Q: A tyrosine sits on a strand of this target, beside a histidine, in a site that also takes in acidic and hydrophobic helix residues. The protein is a YolD-like family protein from Neobacillus, and the binder is a nanobody.

Target: MSKPIIDENEAEEFDLRIIYSMEYGHAVTLKIWDEGFTSDITGRVHYVDPITNELRIEVESSKFEKVAFDNVVGVKVVN

Starting nanobody: EVQLVESGGGLVQPGRSLTLSCAASGFDDNILRLTWYRQAPGKQRELVAFIGLYSTNYADSVKGRFTISRDNAKNSIYLQMNSLRPEDTALYYCAALVYDPNSPRRMKQYWGQGTQVTVSS

In silico complex, binder last:
């Protein structure tokens, strides 16, 4: 499966959803593309590194994952 | 014109305390998060603590010793550093993550110039 194409409007909406979630403390579910497959990760985004373009997301208490933003193909805010 | 100004650094003996301050000005209610980082000579810069709208977070190495707090009226954050150790010696930076529609991921990071903390006998 080829990587999903994210147009500029979708990319902006993903960014705004992440910003909203960080501002109000909501979790997000990210859909991550990895070499022909997608998977979901859910947690609270703690910060985005603007140099490495990576998110640090808390999936469980004190358990963090690093996610390359270039592989994010979906963002849903969890209320 | 955005500006972050740190203060409160100095030379202290092990086991003592310091309070760092960071004053933020020129931001248009677009700050998503305020963070303290530090960098010791020959080491990579590391996150010490951050404060966002609903939560605080600390590096494991400082949990229980350092406390971050915010004064929204003064648009300032503080880092209370207790039980200081020689390994806390570093240049401490304040950073602001802001919304910026022209930046990658619509977020931009601003840095202060840093304040030196030296913990030595």
């Amino acid at each position: 499966m080829s990587k999903p194409i994210i147009d500029e409007n979708e990319a902006e909406e993903f960014d705004l959803r992440i910003i909203y979630s960080m501002e109000y403390g909501h979790a997000v579910t990210l859909k991550i593309w990895d070499e022909g497959f997608t998977s979901d990760i859910t947690g609270r985004v703690h910060y985005v590194d603007p140099i490495t373009n990576e998110l640090r997301i808390e999936v469980e208490s004190s358990k963090f994952e690093k996610v390359a933003f270039d592989n994010v193909v979906g963002v849903k805010v969890v209320n | 014109e955005v500006q972050l100004v740190e203060s409160g650094g100095g030379l202290v003996q092990p086991g003592r305390s310091l309070t760092l301050s960071c004053a933020a000005s020129g931001f248009d209610d677009n700050i998503l998060r305020l963070t303290w980082y530090r960098q010791a000579p020959g080491k990579q810069r590391e996150l010490v603590a951050f404060i966002g709208l609903y939560s605080t977070n600390y590096a494991d190495s400082v949990k229980g010793r350092f406390t971050i707090s915010r004064d929204n009226a003064k648009n300032s954050i503080y880092l209370q550093m207790n039980s200081l150790r020689p390994e806390d010696t570093a240049l401490y930076y304040c950073a602001a993550l802001v919304y910026d529609p022209n930046s990658p991921r619509r977020m931009k990071q601003y840095w202060g110039q840093g304040t030196q903390v030296t913990v030595s006998s």

Where does the nanobody sit?

A: That tyrosine is target Y47, and binder framework residue L47 rests against it. CDR1 and CDR2 reach target H46 and the stretch from I19 to G25, while CDR3 lies around target D15 and I19. Numbering is sequential along each chain, with no antibody scheme. All structures and binding effects here are computed predictions, not measurements.

Q: So if I introduce Q109N in CDR3, does binding go down?

A: No, predicted binding goes up, and this becomes the baseline, the design to beat. Glutamine only grazes target P50, and the shorter asparagine grazes both P50 and Y47. Binder L47 and L53 lose their packing, so the contacts don't explain the gain.

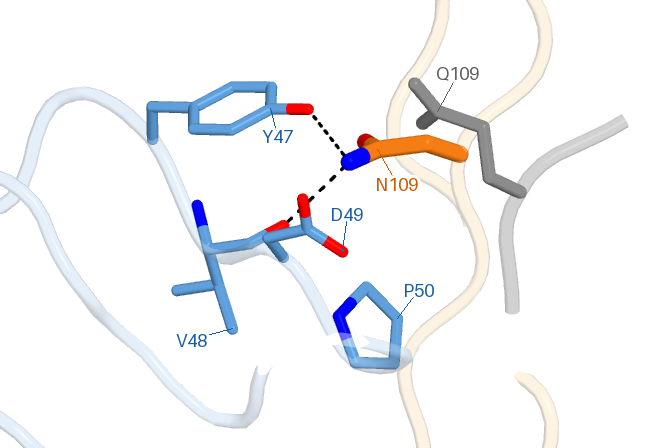
Q109N beside target Y47, V48, D49 and P50, with the old side chain gray, the new one orange and target residues blue. In every panel, a dashed line is a polar contact in that particular model; only those that persist from model to model count as bonds in the text.

Q: Does S55K in CDR2 leave binding unchanged?

A: No, modelled binding goes down, so serine stays. It has no lasting target contact, and the lysine variant yields no reliable pose. A positive charge may be unwelcome near target R44, but that is a guess.

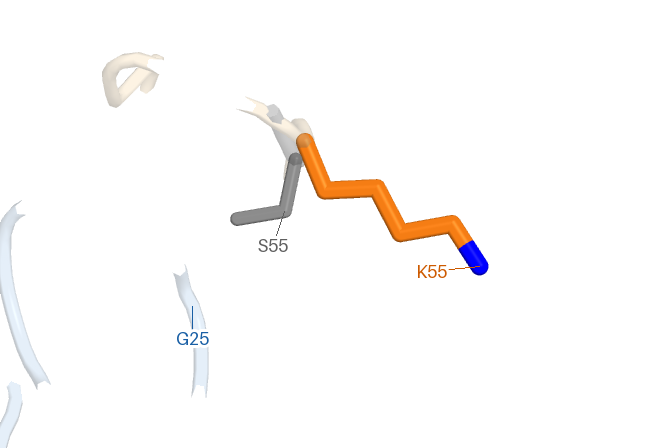
S55K laid onto the earlier design's pose, near target G25.

Q: Is P104L in CDR3 an upgrade?

A: No, a large predicted downgrade. The proline has no steady hold on the target, yet with leucine the binder cannot be placed with confidence. Proline restricts the backbone, so it may shape the loop that presents binder R105, R106 and M107.

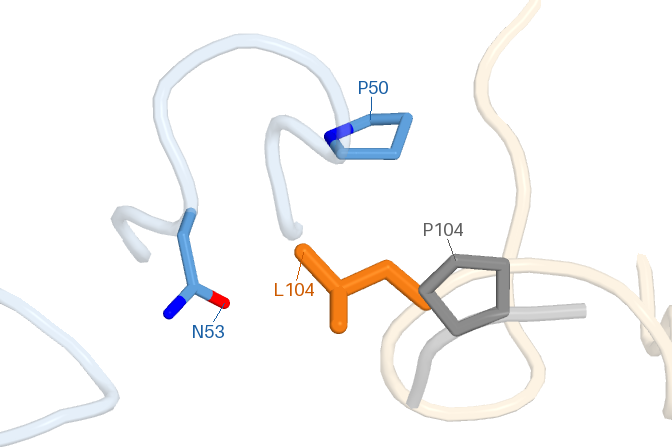
P104L with target P50 and N53.

Q: If I introduce R33F in CDR1 together with S55Y, does binding go down?

A: No, it is predicted to rise, and both swaps join the baseline. Arginine packs against target M22 and hydrogen-bonds to the backbone of V45 and H46, whereas phenylalanine lies against Y47 and V48. The new tyrosine reaches target R44 and H46, which serine does not. The pose shifts, binder L47 and L53 regain their packing, and binder R105 bonds to the backbone of target F69. This variant alone cannot divide the credit.

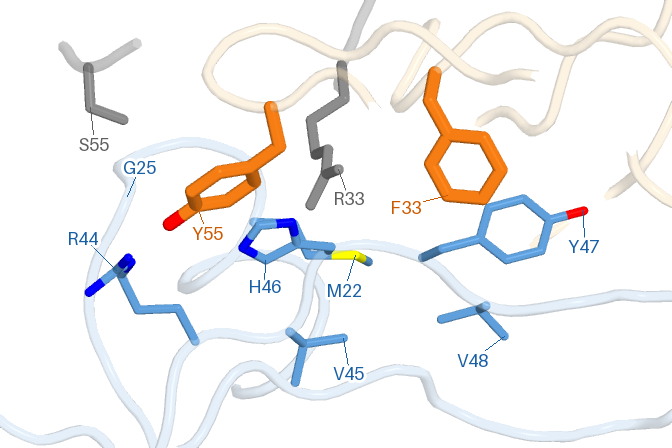
R33F and S55Y with target M22, G25 and R44 through V48.

Q: Does pairing T35D in CDR1 with Y99R in CDR3 leave binding unchanged?

A: No, computed binding falls sharply. In the baseline, the threonine touches target Y47 and the tyrosine covers target L16 and I19. The variant has no dependable pose. Both swaps put charge against largely nonpolar surface, so either could be responsible.

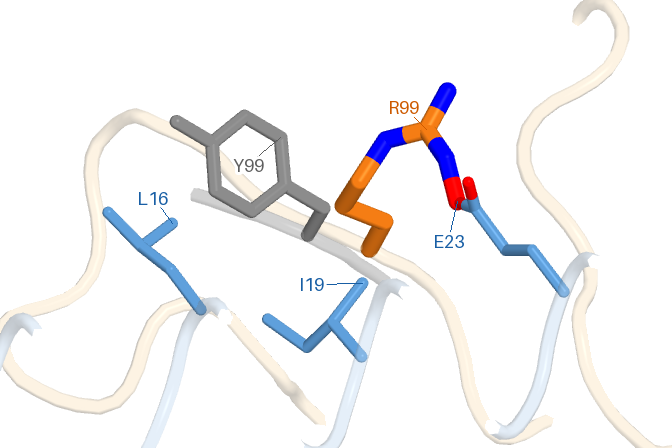
Y99R with target L16, I19 and E23.

Q: Is going back to serine with Y55S an upgrade?

A: No, a large downgrade in the predictions, so tyrosine stays. Its packing against target R44 and H46 disappears, and in a shifted pose serine hydrogen-bonds to target E23. Binder F33 and F50 both come off target Y47. This isolates position 55: at least alongside binder F33, the ring matters, probably by holding CDR2 against the strand.

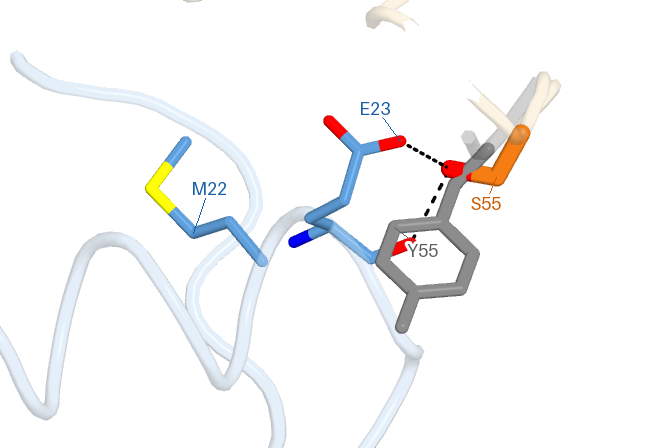
Y55S with target M22 and E23, the old binder laid onto the new pose.

Q: And if I combine Y55S with its neighbour Y54F, does binding go down?

A: Yes, predicted binding drops. Binder Y54 normally lies against target E23, Y24 and G25, with binder Y55 on the strand. Here the pose moves: both new residues meet target A11 and D15, and the phenylalanine also reaches F14, F69 and V72. Binder F33 and Y37 lose contacts with target Y47. So much changes that the role of the hydroxyl at 54 stays unclear.

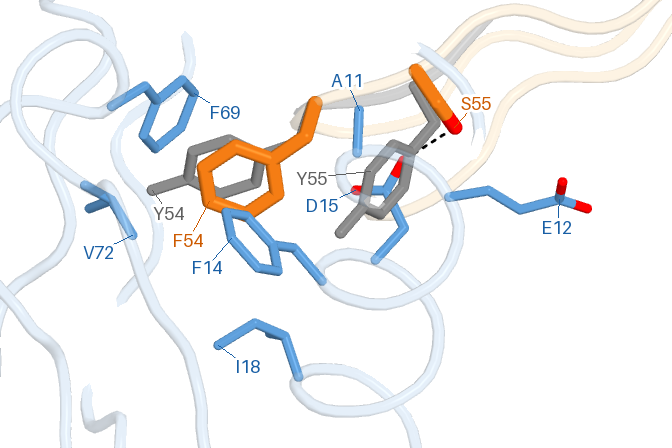
Y54F and Y55S near target A11, E12, F14, D15 and F69, the old binder laid onto the new pose.

Q: Does F33Q leave binding unchanged?

A: No, modelled binding goes up, and Q33 enters the baseline. Glutamine keeps the ring's contacts with target Y47 and V48 and adds a hydrogen bond to the V48 backbone. Binder Y54 also gains one to the backbone of target E23. A slim, flexible amide plausibly suits a strand with exposed backbone groups.

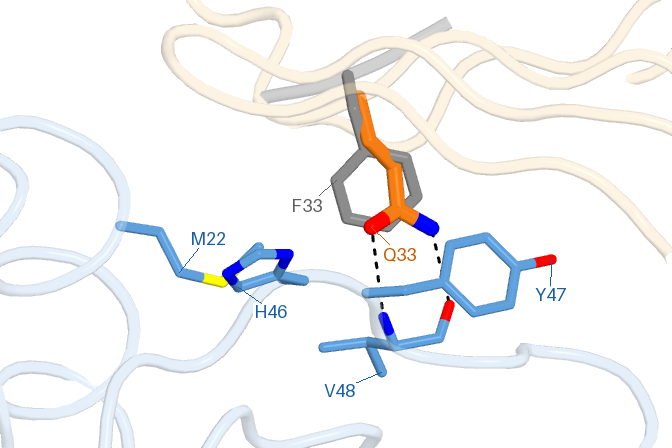
F33Q with target M22, H46, Y47 and V48.

Q: Is R105I in CDR3 an upgrade?

A: No, it is computed to be a severe downgrade. Arginine leans on target F69 and forms salt bridges with D15 and D70, while isoleucine leaves no trustworthy pose. This acidic patch probably needs the reach and charge that a short hydrocarbon lacks.

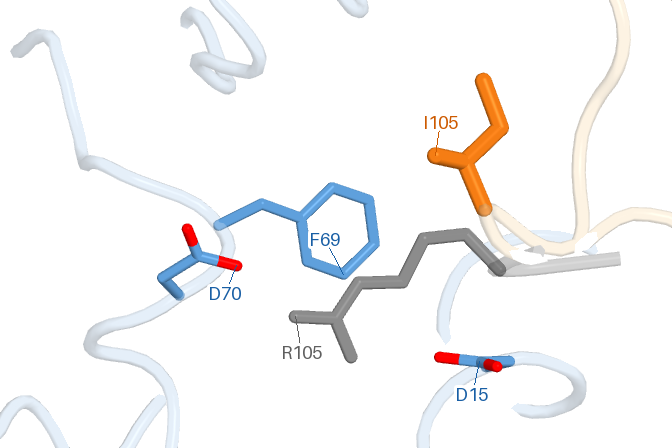
R105I laid onto the earlier design's pose, with target D15, F69 and D70.

Q: So if I introduce Y55S with M107L in CDR3, does binding go down?

A: Yes, predicted binding drops steeply. Serine gives up target R44 and merely brushes H46. Methionine touches target I19, V48 and F69, while leucine trades V48 for D15 and I18. Binder R105 also loses its salt bridge to target D70. Since Y55S is very costly by itself in an earlier baseline, leucine's share is unknown.

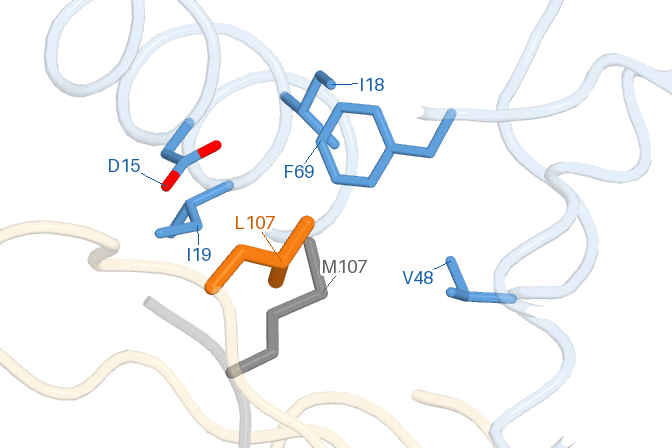
M107L with target D15, I18, I19, V48 and F69.

Q: Does L53S in CDR2 leave binding unchanged?

A: Yes, about unchanged in the predictions, and the baseline keeps leucine. Either side chain touches target E23, so bulk seems unimportant here. Binder Y54 loses its bond to that residue's backbone, and binder R105 its salt bridge to target D15, with little apparent net cost.

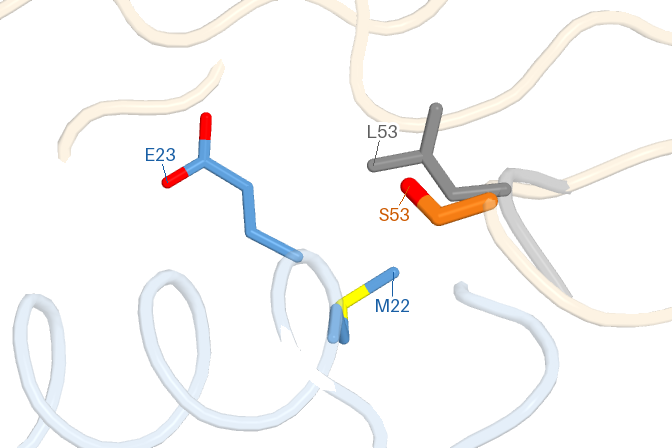
L53S with target M22 and E23.

Q: Is Q33Y an upgrade?

A: No, a predicted downgrade. Like glutamine, tyrosine contacts target Y47 and V48 and bonds to the V48 backbone, so that bond alone cannot explain glutamine's advantage. Binder Y55 and R106 gain polar contacts, but binder L97 leaves target V48 and binder Y54 loses its bond to target E23. Both rings tried at 33 trail glutamine, perhaps because their bulk disturbs the neighbours.

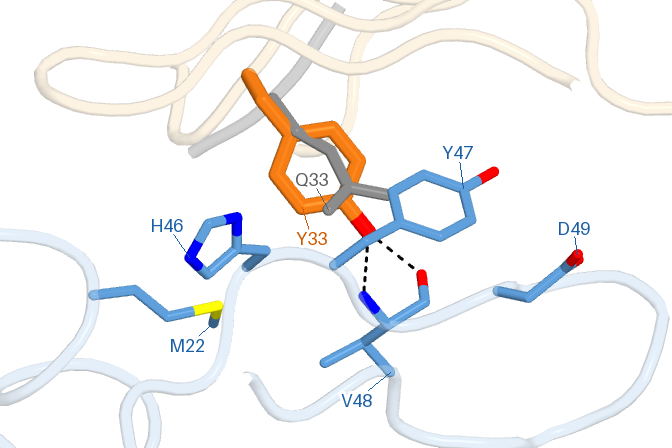
Q33Y with target M22 and H46 through D49.

Q: If I introduce Y54T and N57V, both in CDR2, does binding go down?

A: Yes, it is expected to drop. Threonine loses the tyrosine's whole hold on target E23, Y24 and G25. Valine packs against target H46, where asparagine only skims F64, but binder T35 and R105 each lose a contact. The missing ring is the likelier cause, though the swaps aren't separated.

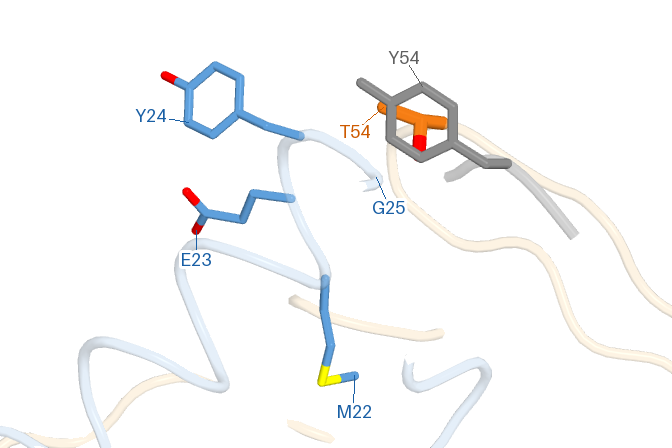
Y54T with target M22, E23, Y24 and G25.

Q: Does L32K in CDR1 leave binding unchanged?

A: No, computed binding goes far down. Leucine sits against target I19 and E23. Lysine still touches I19 and forms a salt bridge with E23, and binder R106 gains another with target E8, while binder Y54 loses its bond to the target backbone. Those contacts hardly explain so large a loss. Partly burying a charge beside target I19 may cost more than the bridge repays.

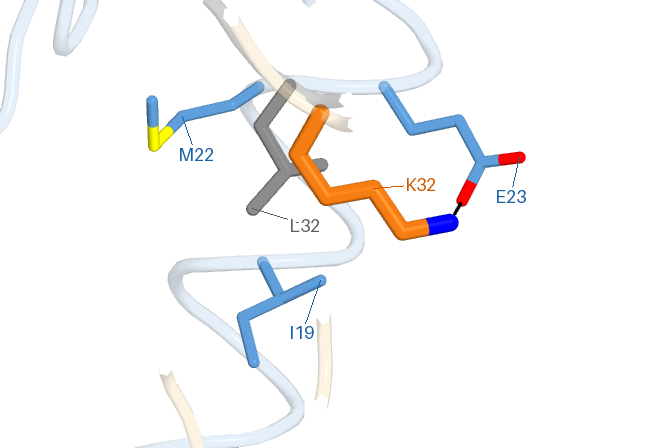
L32K with target I19, M22 and E23.

Q: Is F50T in CDR2 an upgrade?

A: Yes, a predicted upgrade, and it joins the baseline. Phenylalanine touches target H46 and Y47, and threonine only Y47. Binder N57 now settles against that tyrosine, while binder T35 and Y37 lose contacts with it. The smaller side chain may let it fit better, though the contacts don't settle this.

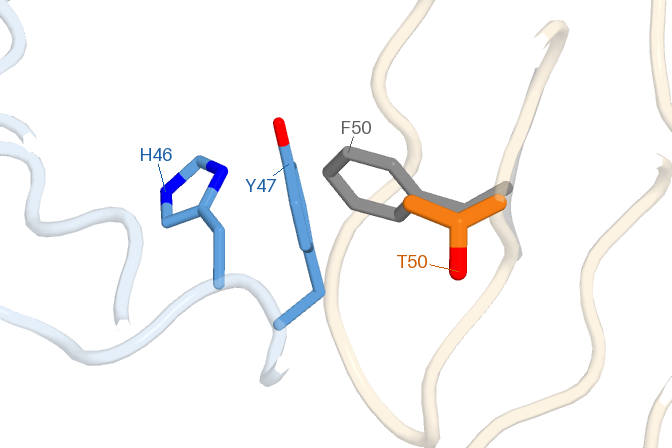
F50T with target H46 and Y47.

Q: So if I introduce M107V, does binding go down?

A: Yes, modelled binding drops heavily, so methionine stays. It spans target I19, V48 and F69, whereas valine reaches only I19. New contacts from binder L97 to target P50 and from binder R106 to target E12 do not compensate. Valine is probably too short to fill this hydrophobic space.

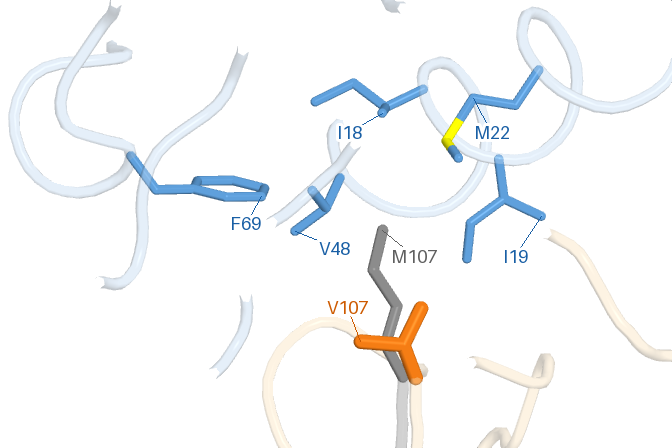
M107V with target I18, I19, M22, V48 and F69.

Q: Which design comes out best overall?

A: The one carrying R33Q, F50T, S55Y and Q109N. It is predicted to bind far better than the start, with a confidently modelled interface.

Its sequence: EVQLVESGGGLVQPGRSLTLSCAASGFDDNILQLTWYRQAPGKQRELVATIGLYYTNYADSVKGRFTISRDNAKNSIYLQMNSLRPEDTALYYCAALVYDPNSPRRMKNYWGQGTQVTVSS

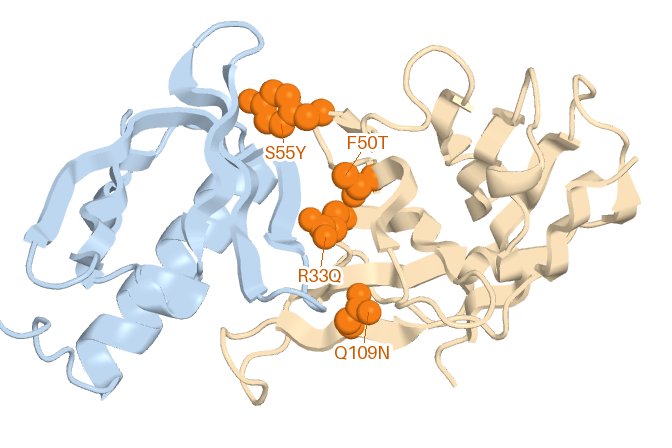
The whole final complex, target pale blue and binder pale orange, with side chains that differ from the start as orange spheres.

Q: What does this target want from a binder?

A: Along the target strand from R44 to V48, the predictions favor a tyrosine at binder position 55 to cover R44 and H46, a glutamine at 33 to meet the backbone, and threonine over phenylalanine at 50 beside target Y47. Asparagine is preferred to glutamine at binder 109, for unclear reasons.

On the helical side, they favor a long hydrophobic residue at binder 107 to span target I19, V48 and F69, leucine at 32, and arginine at 105 facing target D15 and D70. Binder P104 is worth keeping, probably for loop shape. Binder Y54 and Y99 also look useful, though that evidence comes from paired swaps, while position 53 tolerates serine.

The predictions argue against placing charge beside target I19, shortening binder 105 or 107, and putting serine or lysine at 55. They also caution against judging a swap by a new salt bridge or hydrogen bond, since several variants gain one and still fare worse.